Scientist: The target is a chromo domain-containing protein from the mussel Mytilus, with this sequence: MKEGFVTTSEDMKKVVEDIKSKNKRYQTKDRYSEKSKKEGLLYLVKWEGFHEDDSTWEPQSHLDAESMSNFFPAFISFDRLNSAARLFEEVIQQRLRPNNRTISTNLRFDLDMYRYCFNTDESFRIDSVDSLKNLPLSNGWNYKLNKQGYGQIITFPFRLRPKLQMRKIFLRKDDGSVETKYRPIEIVKIISASESF

The starting design is an 83-residue minibinder: MLSLAEVLNNPYLKFYLEQLVIAAANGDSDMLRYGLRELIEKMGDMSLSVMTYALRASEVAGASEEQLEILREWIEDFKRRNS

How does it sit?

Colleague: Its second helix lies against the target's loop from Phe72 to Ser77 and the nearby Ile19 and Phe78. The third helix also meets Phe75 and Phe78, while the first and fourth reach the target around Thr7 and Met12. All structures and outcomes here come from computer predictions, with nothing measured at the bench.

Scientist: The first design combines Y12H, K14Y and R56K. The binder's Tyr12 touches target Phe78 and Pro136, Lys14 forms a salt bridge with target Asp18, and Arg56 hydrogen-bonds to target Thr7 and touches Met12. Good or bad for predicted binding?

Colleague: Bad. No reliable bound arrangement emerges. Losing the salt bridge or shortening Arg56 could matter, but the three swaps can't be separated. The start remains the working design.

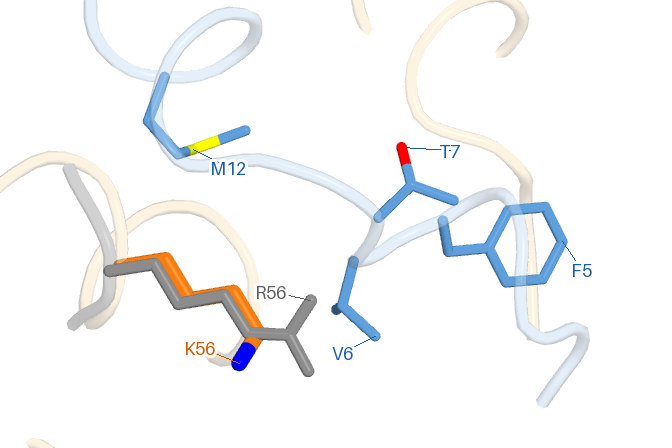
R56K near target Phe5, Thr7 and Met12, with the old side chain gray, the new one orange and target residues blue. The close-ups each come from a single predicted structure, whose polar contacts are dashed; the text follows the consensus of the predictions, so the two can differ.

Scientist: Gln19, on the binder's second helix, rests against target Phe75 and Ile76 and hydrogen-bonds to the Ile76 backbone. Might the Q19F variant be expected to bind more poorly?

Colleague: Yes, much poorer binding is expected, and the placement becomes uncertain. A phenyl ring can't replace that hydrogen bond, so it probably leaves a backbone polar group unsatisfied.

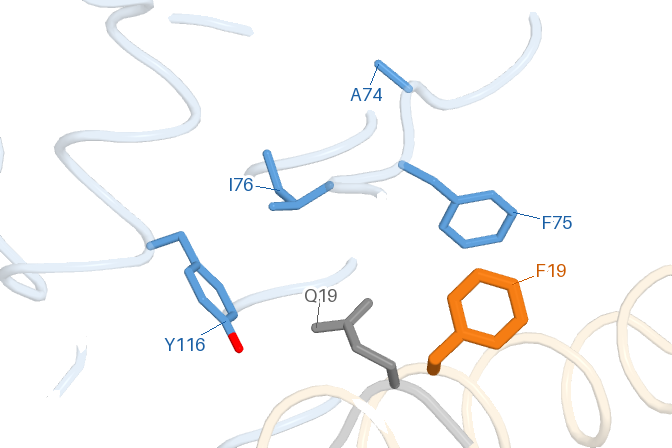
Q19F beside target Ala74, Phe75, Ile76 and Tyr116.

Scientist: Ala61, on the binder's fourth helix, touches target Val16 and Phe72. Predicted verdict on A61M?

Colleague: Strongly detrimental, with no trustworthy pose. Alanine's methyl already reaches both residues, so I suspect methionine is too long for the space.

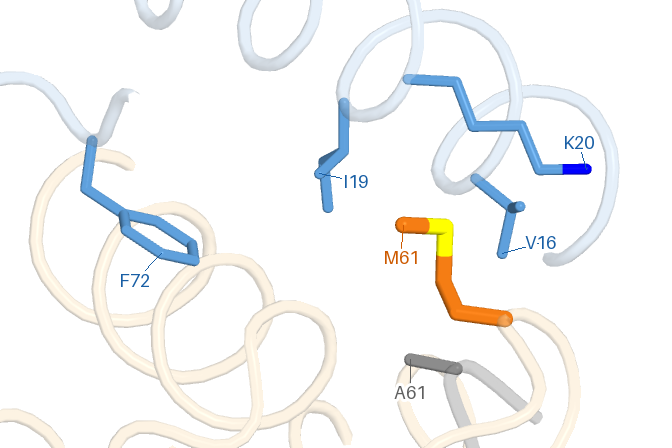
A61M among target Val16, Ile19, Lys20 and Phe72.

Scientist: The binder's Glu38, on the third helix, lies against target Phe78 and hydrogen-bonds to its backbone, but sits near the like-charged Asp79. Is the interaction likely to be reinforced by E38L?

Colleague: No, it is predicted to be undermined, and the docking becomes unclear. Leucine removes the possible repulsion along with the hydrogen bond, which may be worth more here.

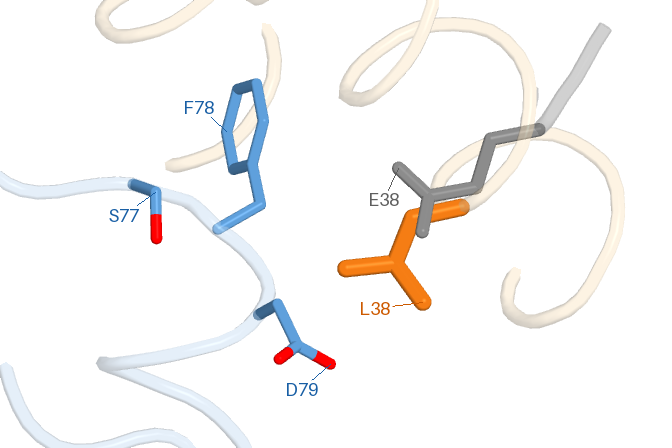
E38L next to target Ser77, Phe78 and Asp79.

Scientist: Met31, on the same binder helix, touches target Phe75. With M31Q, would the binder be predicted to hold on more firmly?

Colleague: Yes, more firmly, and this becomes the working design. Gln31 still touches Phe75, so the contacts don't explain the gain. Perhaps a polar tip suits a partly exposed position.

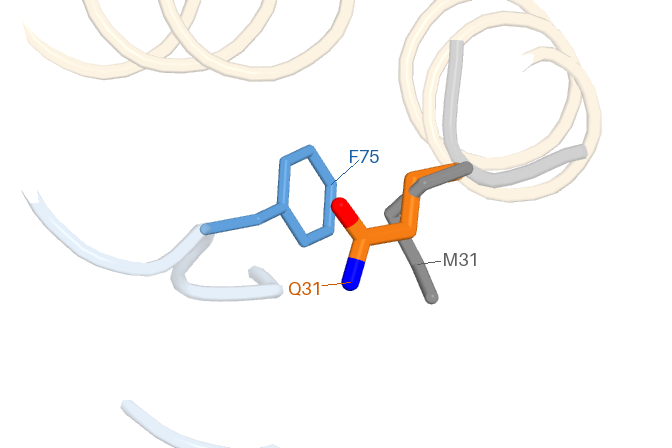
M31Q beside target Phe75.

Scientist: One turn along, the binder's Gly35 only grazes target Phe75. Is G35T predicted to be good or bad for binding?

Colleague: Very bad, and no dependable pose remains. A branched side chain might crowd this spot or disturb the helix, though that is only an inference.

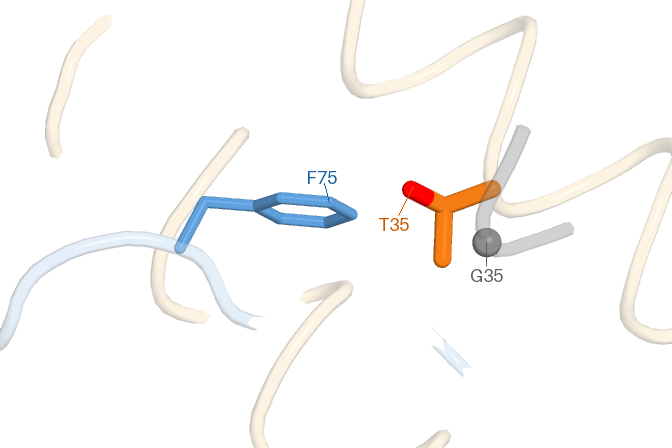
G35T near target Phe75.

Scientist: Now L4F with K14V. Leu4, on the binder's first helix, touches target Asp11 and Met12, and Lys14 pairs with target Asp18 while lying near Lys22. Might this variant be expected to bind more poorly?

Colleague: Yes, poorer binding is expected. Phe4 keeps both contacts and adds target Val15, but Val14 has no lasting partner. The lost salt bridge is a plausible cause, although neither swap appears alone.

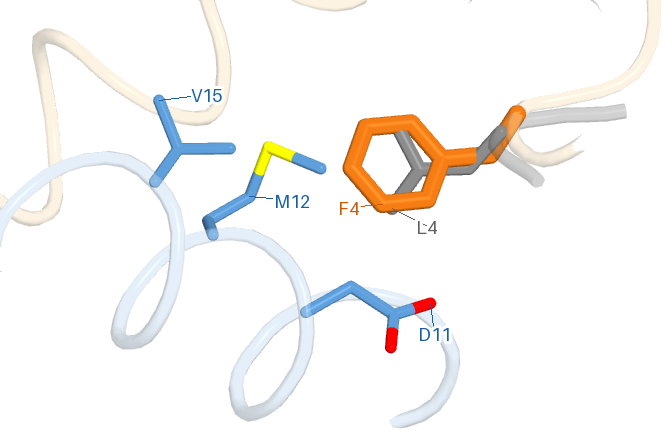
L4F against target Asp11, Met12 and Val15.

Scientist: Back to the binder's Gln19, which touches target Phe75 and bonds to the Ile76 backbone. What is the predicted verdict on Q19E?

Colleague: Strongly detrimental, with no convincing placement. Glutamate has nearly the same shape, but it is charged and lacks the amide's hydrogen-bond donor. Taken with Q19F, that suggests the site needs the amide itself.

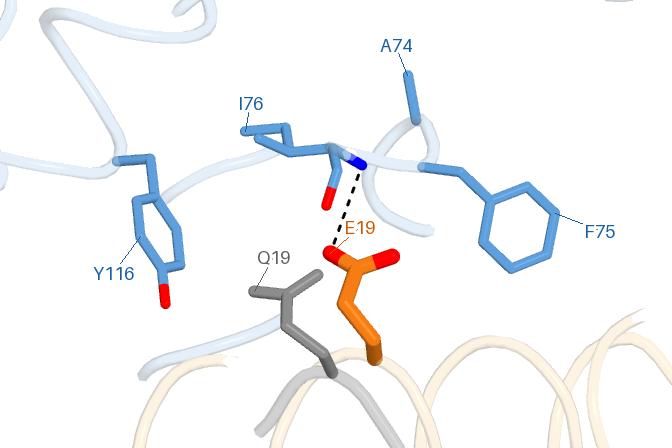
Q19E beside target Ala74, Phe75, Ile76 and Tyr116.

Scientist: Y16W, Q19H and A23V come together on the binder's second helix. Tyr16 touches target Phe78, Gln19 bonds to the Ile76 backbone, and Ala23 touches Phe75. Are they likely to reinforce the interaction?

Colleague: No, the prediction is that they badly undermine it, leaving the pose unresolved. Losing Gln19 might be enough, given its other swaps, but extra bulk at 16 and 23 could contribute.

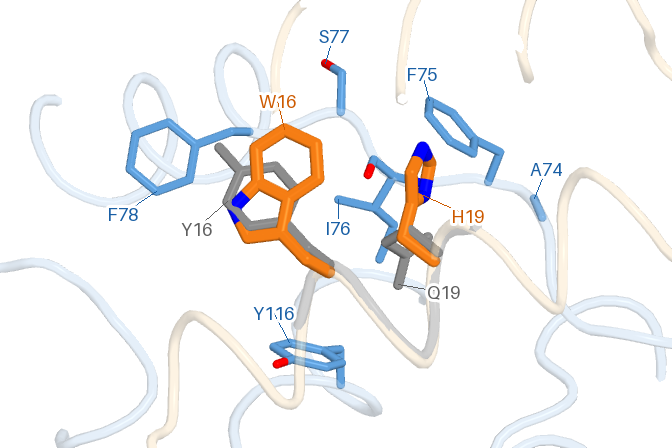
Q19H and Y16W, laid onto the earlier design's pose, near target Phe75, Ile76, Phe78 and Tyr116.

Scientist: The binder's Phe15 nestles among target Ile76, Ser77, Phe78, Leu81 and Tyr116. Its Tyr34 touches target Phe75 and hydrogen-bonds to Asp79. With F15V and Y34I, would the modelled grip be firmer?

Colleague: No, far less firm, and the binder has no clear position. Valine probably can't fill the space that Phe15 occupies, and isoleucine lacks tyrosine's hydroxyl. Either or both could be responsible.

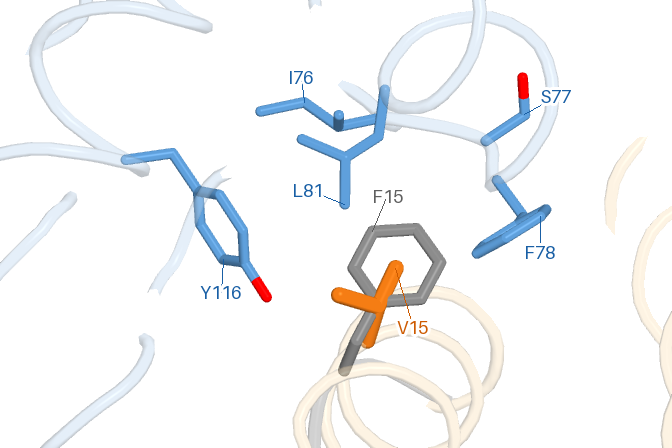
F15V among target Ile76, Ser77, Phe78, Leu81 and Tyr116.

Scientist: Next are N26W, E38K and R56W. The binder's Asn26 and Glu38 hydrogen-bond to the backbones of target Pro73 and Phe78, respectively, and Arg56 touches target Met12. Good or bad for predicted binding?

Colleague: Very bad, with no credible arrangement. Lysine might seem a good neighbor for target Asp79, but this design puts both backbone bonds at risk and adds two bulky rings. I can't single out a cause.

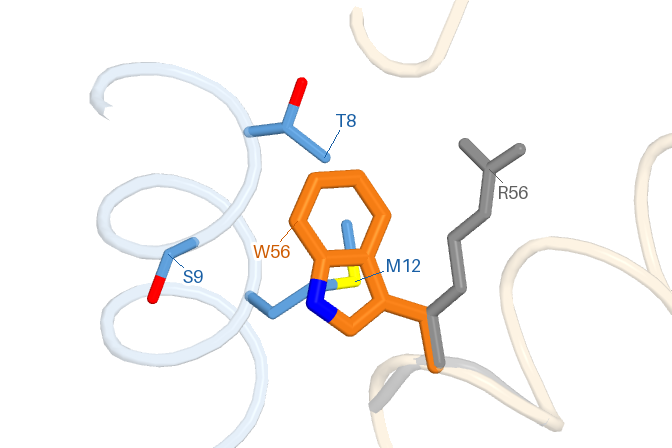
R56W, laid onto the earlier design's pose, near target Thr8, Ser9 and Met12.

Scientist: What about N10D, E18D and Y34H? The binder's Asn10, in a loop, has no regular partner. Its Glu18 touches target Ile19, pairs with Lys22 and lies near the target's Asp18. Tyr34 meets target Phe75 and Asp79. Might this variant be expected to bind more poorly?

Colleague: No, it should bind better by the prediction, and it becomes the working design. The binder's new Asp18 gives up the salt bridge and stays near the target's Asp18, but keeps Ile19 and now touches and hydrogen-bonds to target Tyr116. Neither Asp10 nor His34 makes steady contact. The shorter acid may be better placed for Tyr116, though the gain belongs to the trio.

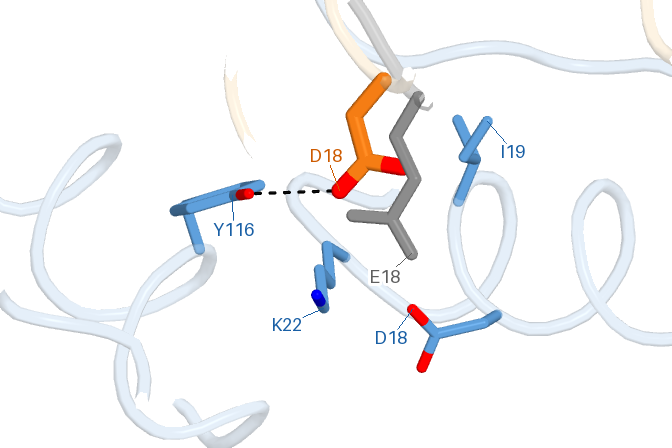
E18D among target Asp18, Ile19, Lys22 and Tyr116.

Scientist: In this working design, the binder's Arg56 hydrogen-bonds to target Thr7 and the Phe5 backbone and touches Met12. Trp74, on its fifth helix, has no consistent target contact. Predicted verdict on R56Q with W74F?

Colleague: Detrimental. Gln56 keeps Thr7 and Met12 but loses the Phe5 bond, and the binder's Phe15 loses target Ser77. Phe74 also stays off the interface. Glutamine's shorter reach may matter, or the smaller ring could alter the binder's own packing.

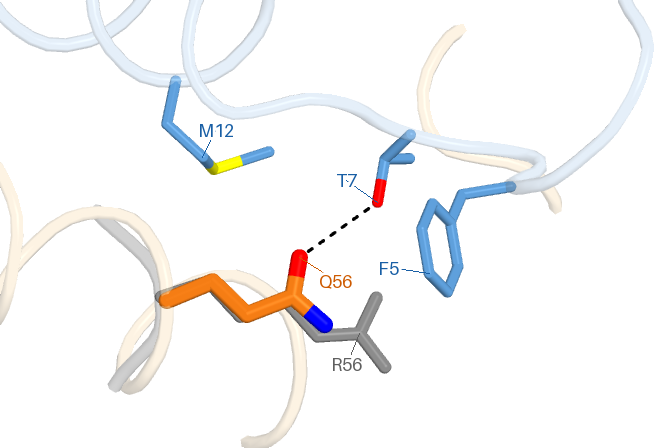
R56Q near target Phe5, Thr7 and Met12.

Scientist: Suppose R56Q comes with G35T and L39N. The binder's Arg56 has those same contacts, while Gly35 and Leu39 have no steady ones. Is the interaction likely to be reinforced?

Colleague: No, the prediction has it undermined. Gln56 again loses target Phe5, Thr35 just brushes Phe75, and Asn39 finds no partner. The binder's Lys14 gains target Asn134, but Asn26 loses its Pro73 bond, suggesting a shifted fit. A pose survives with Thr35 here, so threonine isn't simply shut out. No one swap can be blamed.

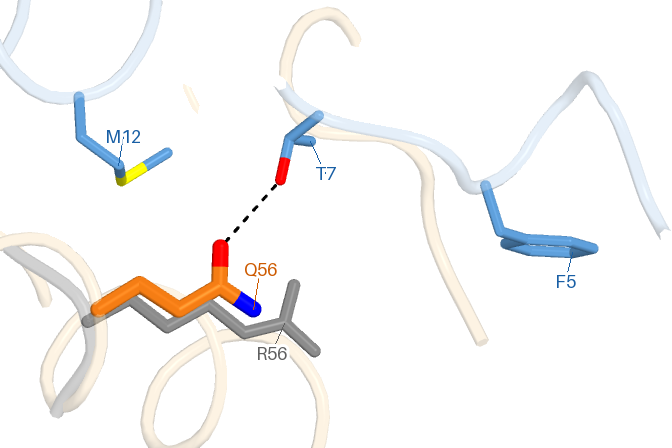
R56Q in this combination, beside target Phe5, Thr7 and Met12.

Scientist: Neither the binder's His34 nor Glu69, on its fifth helix, keeps up a target contact. With H34Y and E69Q, would the binder be predicted to hold on more firmly?

Colleague: Yes, more firmly, so this is the new working design. The restored Tyr34 touches target Phe75, while Gln69 stays clear. The binder's Tyr12 also gains target Leu81, and Phe15 gains Met113. The larger ring may help seat the binder, but E69Q also removes a negative charge and could share the credit.

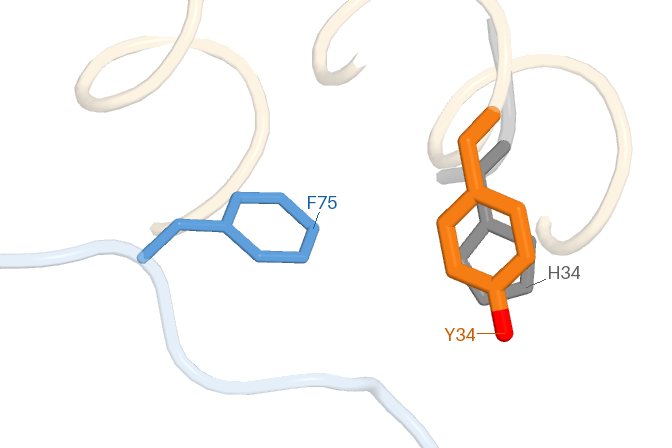
H34Y beside target Phe75.

Scientist: Ile22, on the binder's second helix, fits against target Ile19, Pro73 and Phe75. Is I22F good or bad for predicted binding?

Colleague: Very bad. Phe22 touches target Asn23 and Tyr26 instead. The binder's Gln19 loses Ile76, hydrogen bond included, and Phe15 loses Met113. A new salt bridge from the binder's Asp18 to target Lys22 doesn't compensate. The ring seems too large for the original site and may displace the helix.

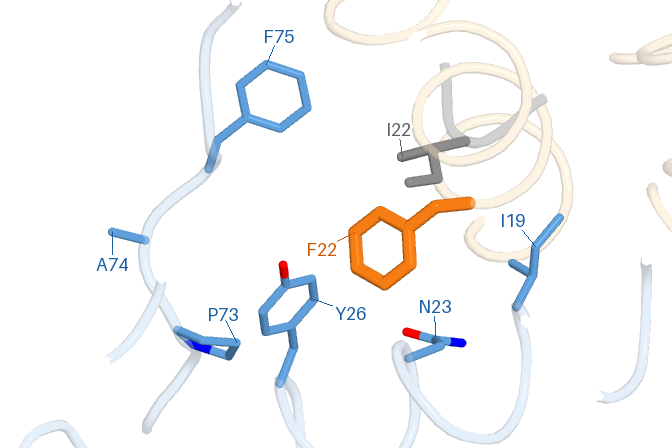
I22F with target Ile19, Asn23, Tyr26, Pro73 and Phe75.

Scientist: Consider E6D with F15L. Glu6, on the binder's first helix, has no regular target partner, while Phe15 touches target Ile76, Phe78, Leu81, Met113 and Tyr116. Might this variant be expected to bind more poorly?

Colleague: Yes, poorer binding is expected. Asp6 stays uninvolved, and Leu15 loses Phe78 and Met113. The binder's Ile22 slips off target Pro73 and Phe75 toward Asn23, and its Asp18 pairs with target Lys22. Leucine probably underfills the pocket, as valine may have, though both arrive with a second swap.

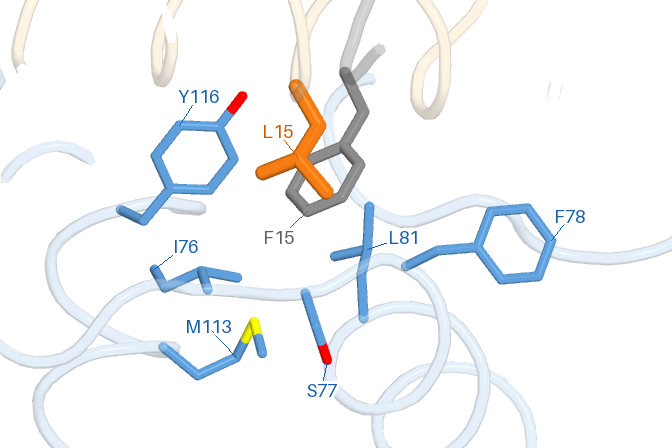
F15L among target Ile76, Phe78, Leu81, Met113 and Tyr116.

Scientist: Which design is best overall?

Colleague: The one carrying N10D, E18D, M31Q and E69Q, with Tyr34 restored. It is predicted to bind far better than the start, through a confidently modelled interface. Its sequence is: MLSLAEVLNDPYLKFYLDQLVIAAANGDSDQLRYGLRELIEKMGDMSLSVMTYALRASEVAGASEEQLQILREWIEDFKRRNS

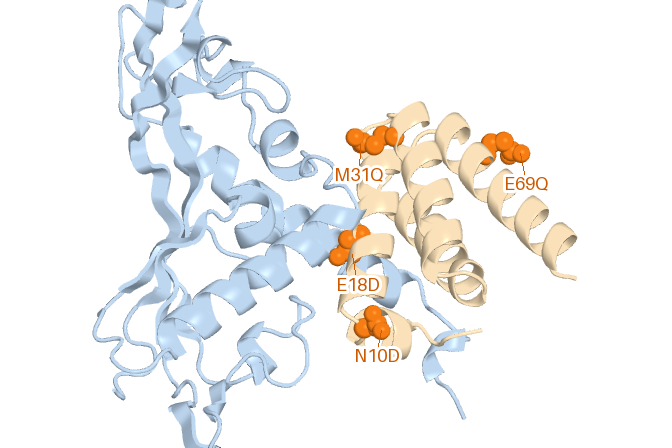
The whole final complex, with the target pale blue, the binder pale orange and side chains that differ from the start as orange spheres.

Scientist: So what does this target want from a binder?

Colleague: The predictions favor a closely fitted second helix. The clearest preferences are Gln19, whose amide bonds to the target's Ile76 backbone, and Ile22, sized for target Ile19, Pro73 and Phe75. Elsewhere on the binder, single swaps favor a small Ala61 against target Val16 and Phe72, Gly35 over threonine, Gln31 over methionine beside target Phe75, and Glu38 over leucine beside target Phe78.

Combined swaps give more tentative support to an aromatic Phe15 in the hydrophobic pocket around target Leu81, and to Tyr34 against target Phe75. They also suggest a short acid at 18 for target Tyr116, Lys14 for the target's Asp18, and a long, polar Arg56 near target Thr7 and Met12.

The predictions argue against adding bulk at 22, 35 or 61, shrinking Phe15, or replacing Gln19, even with a side chain of nearly the same shape.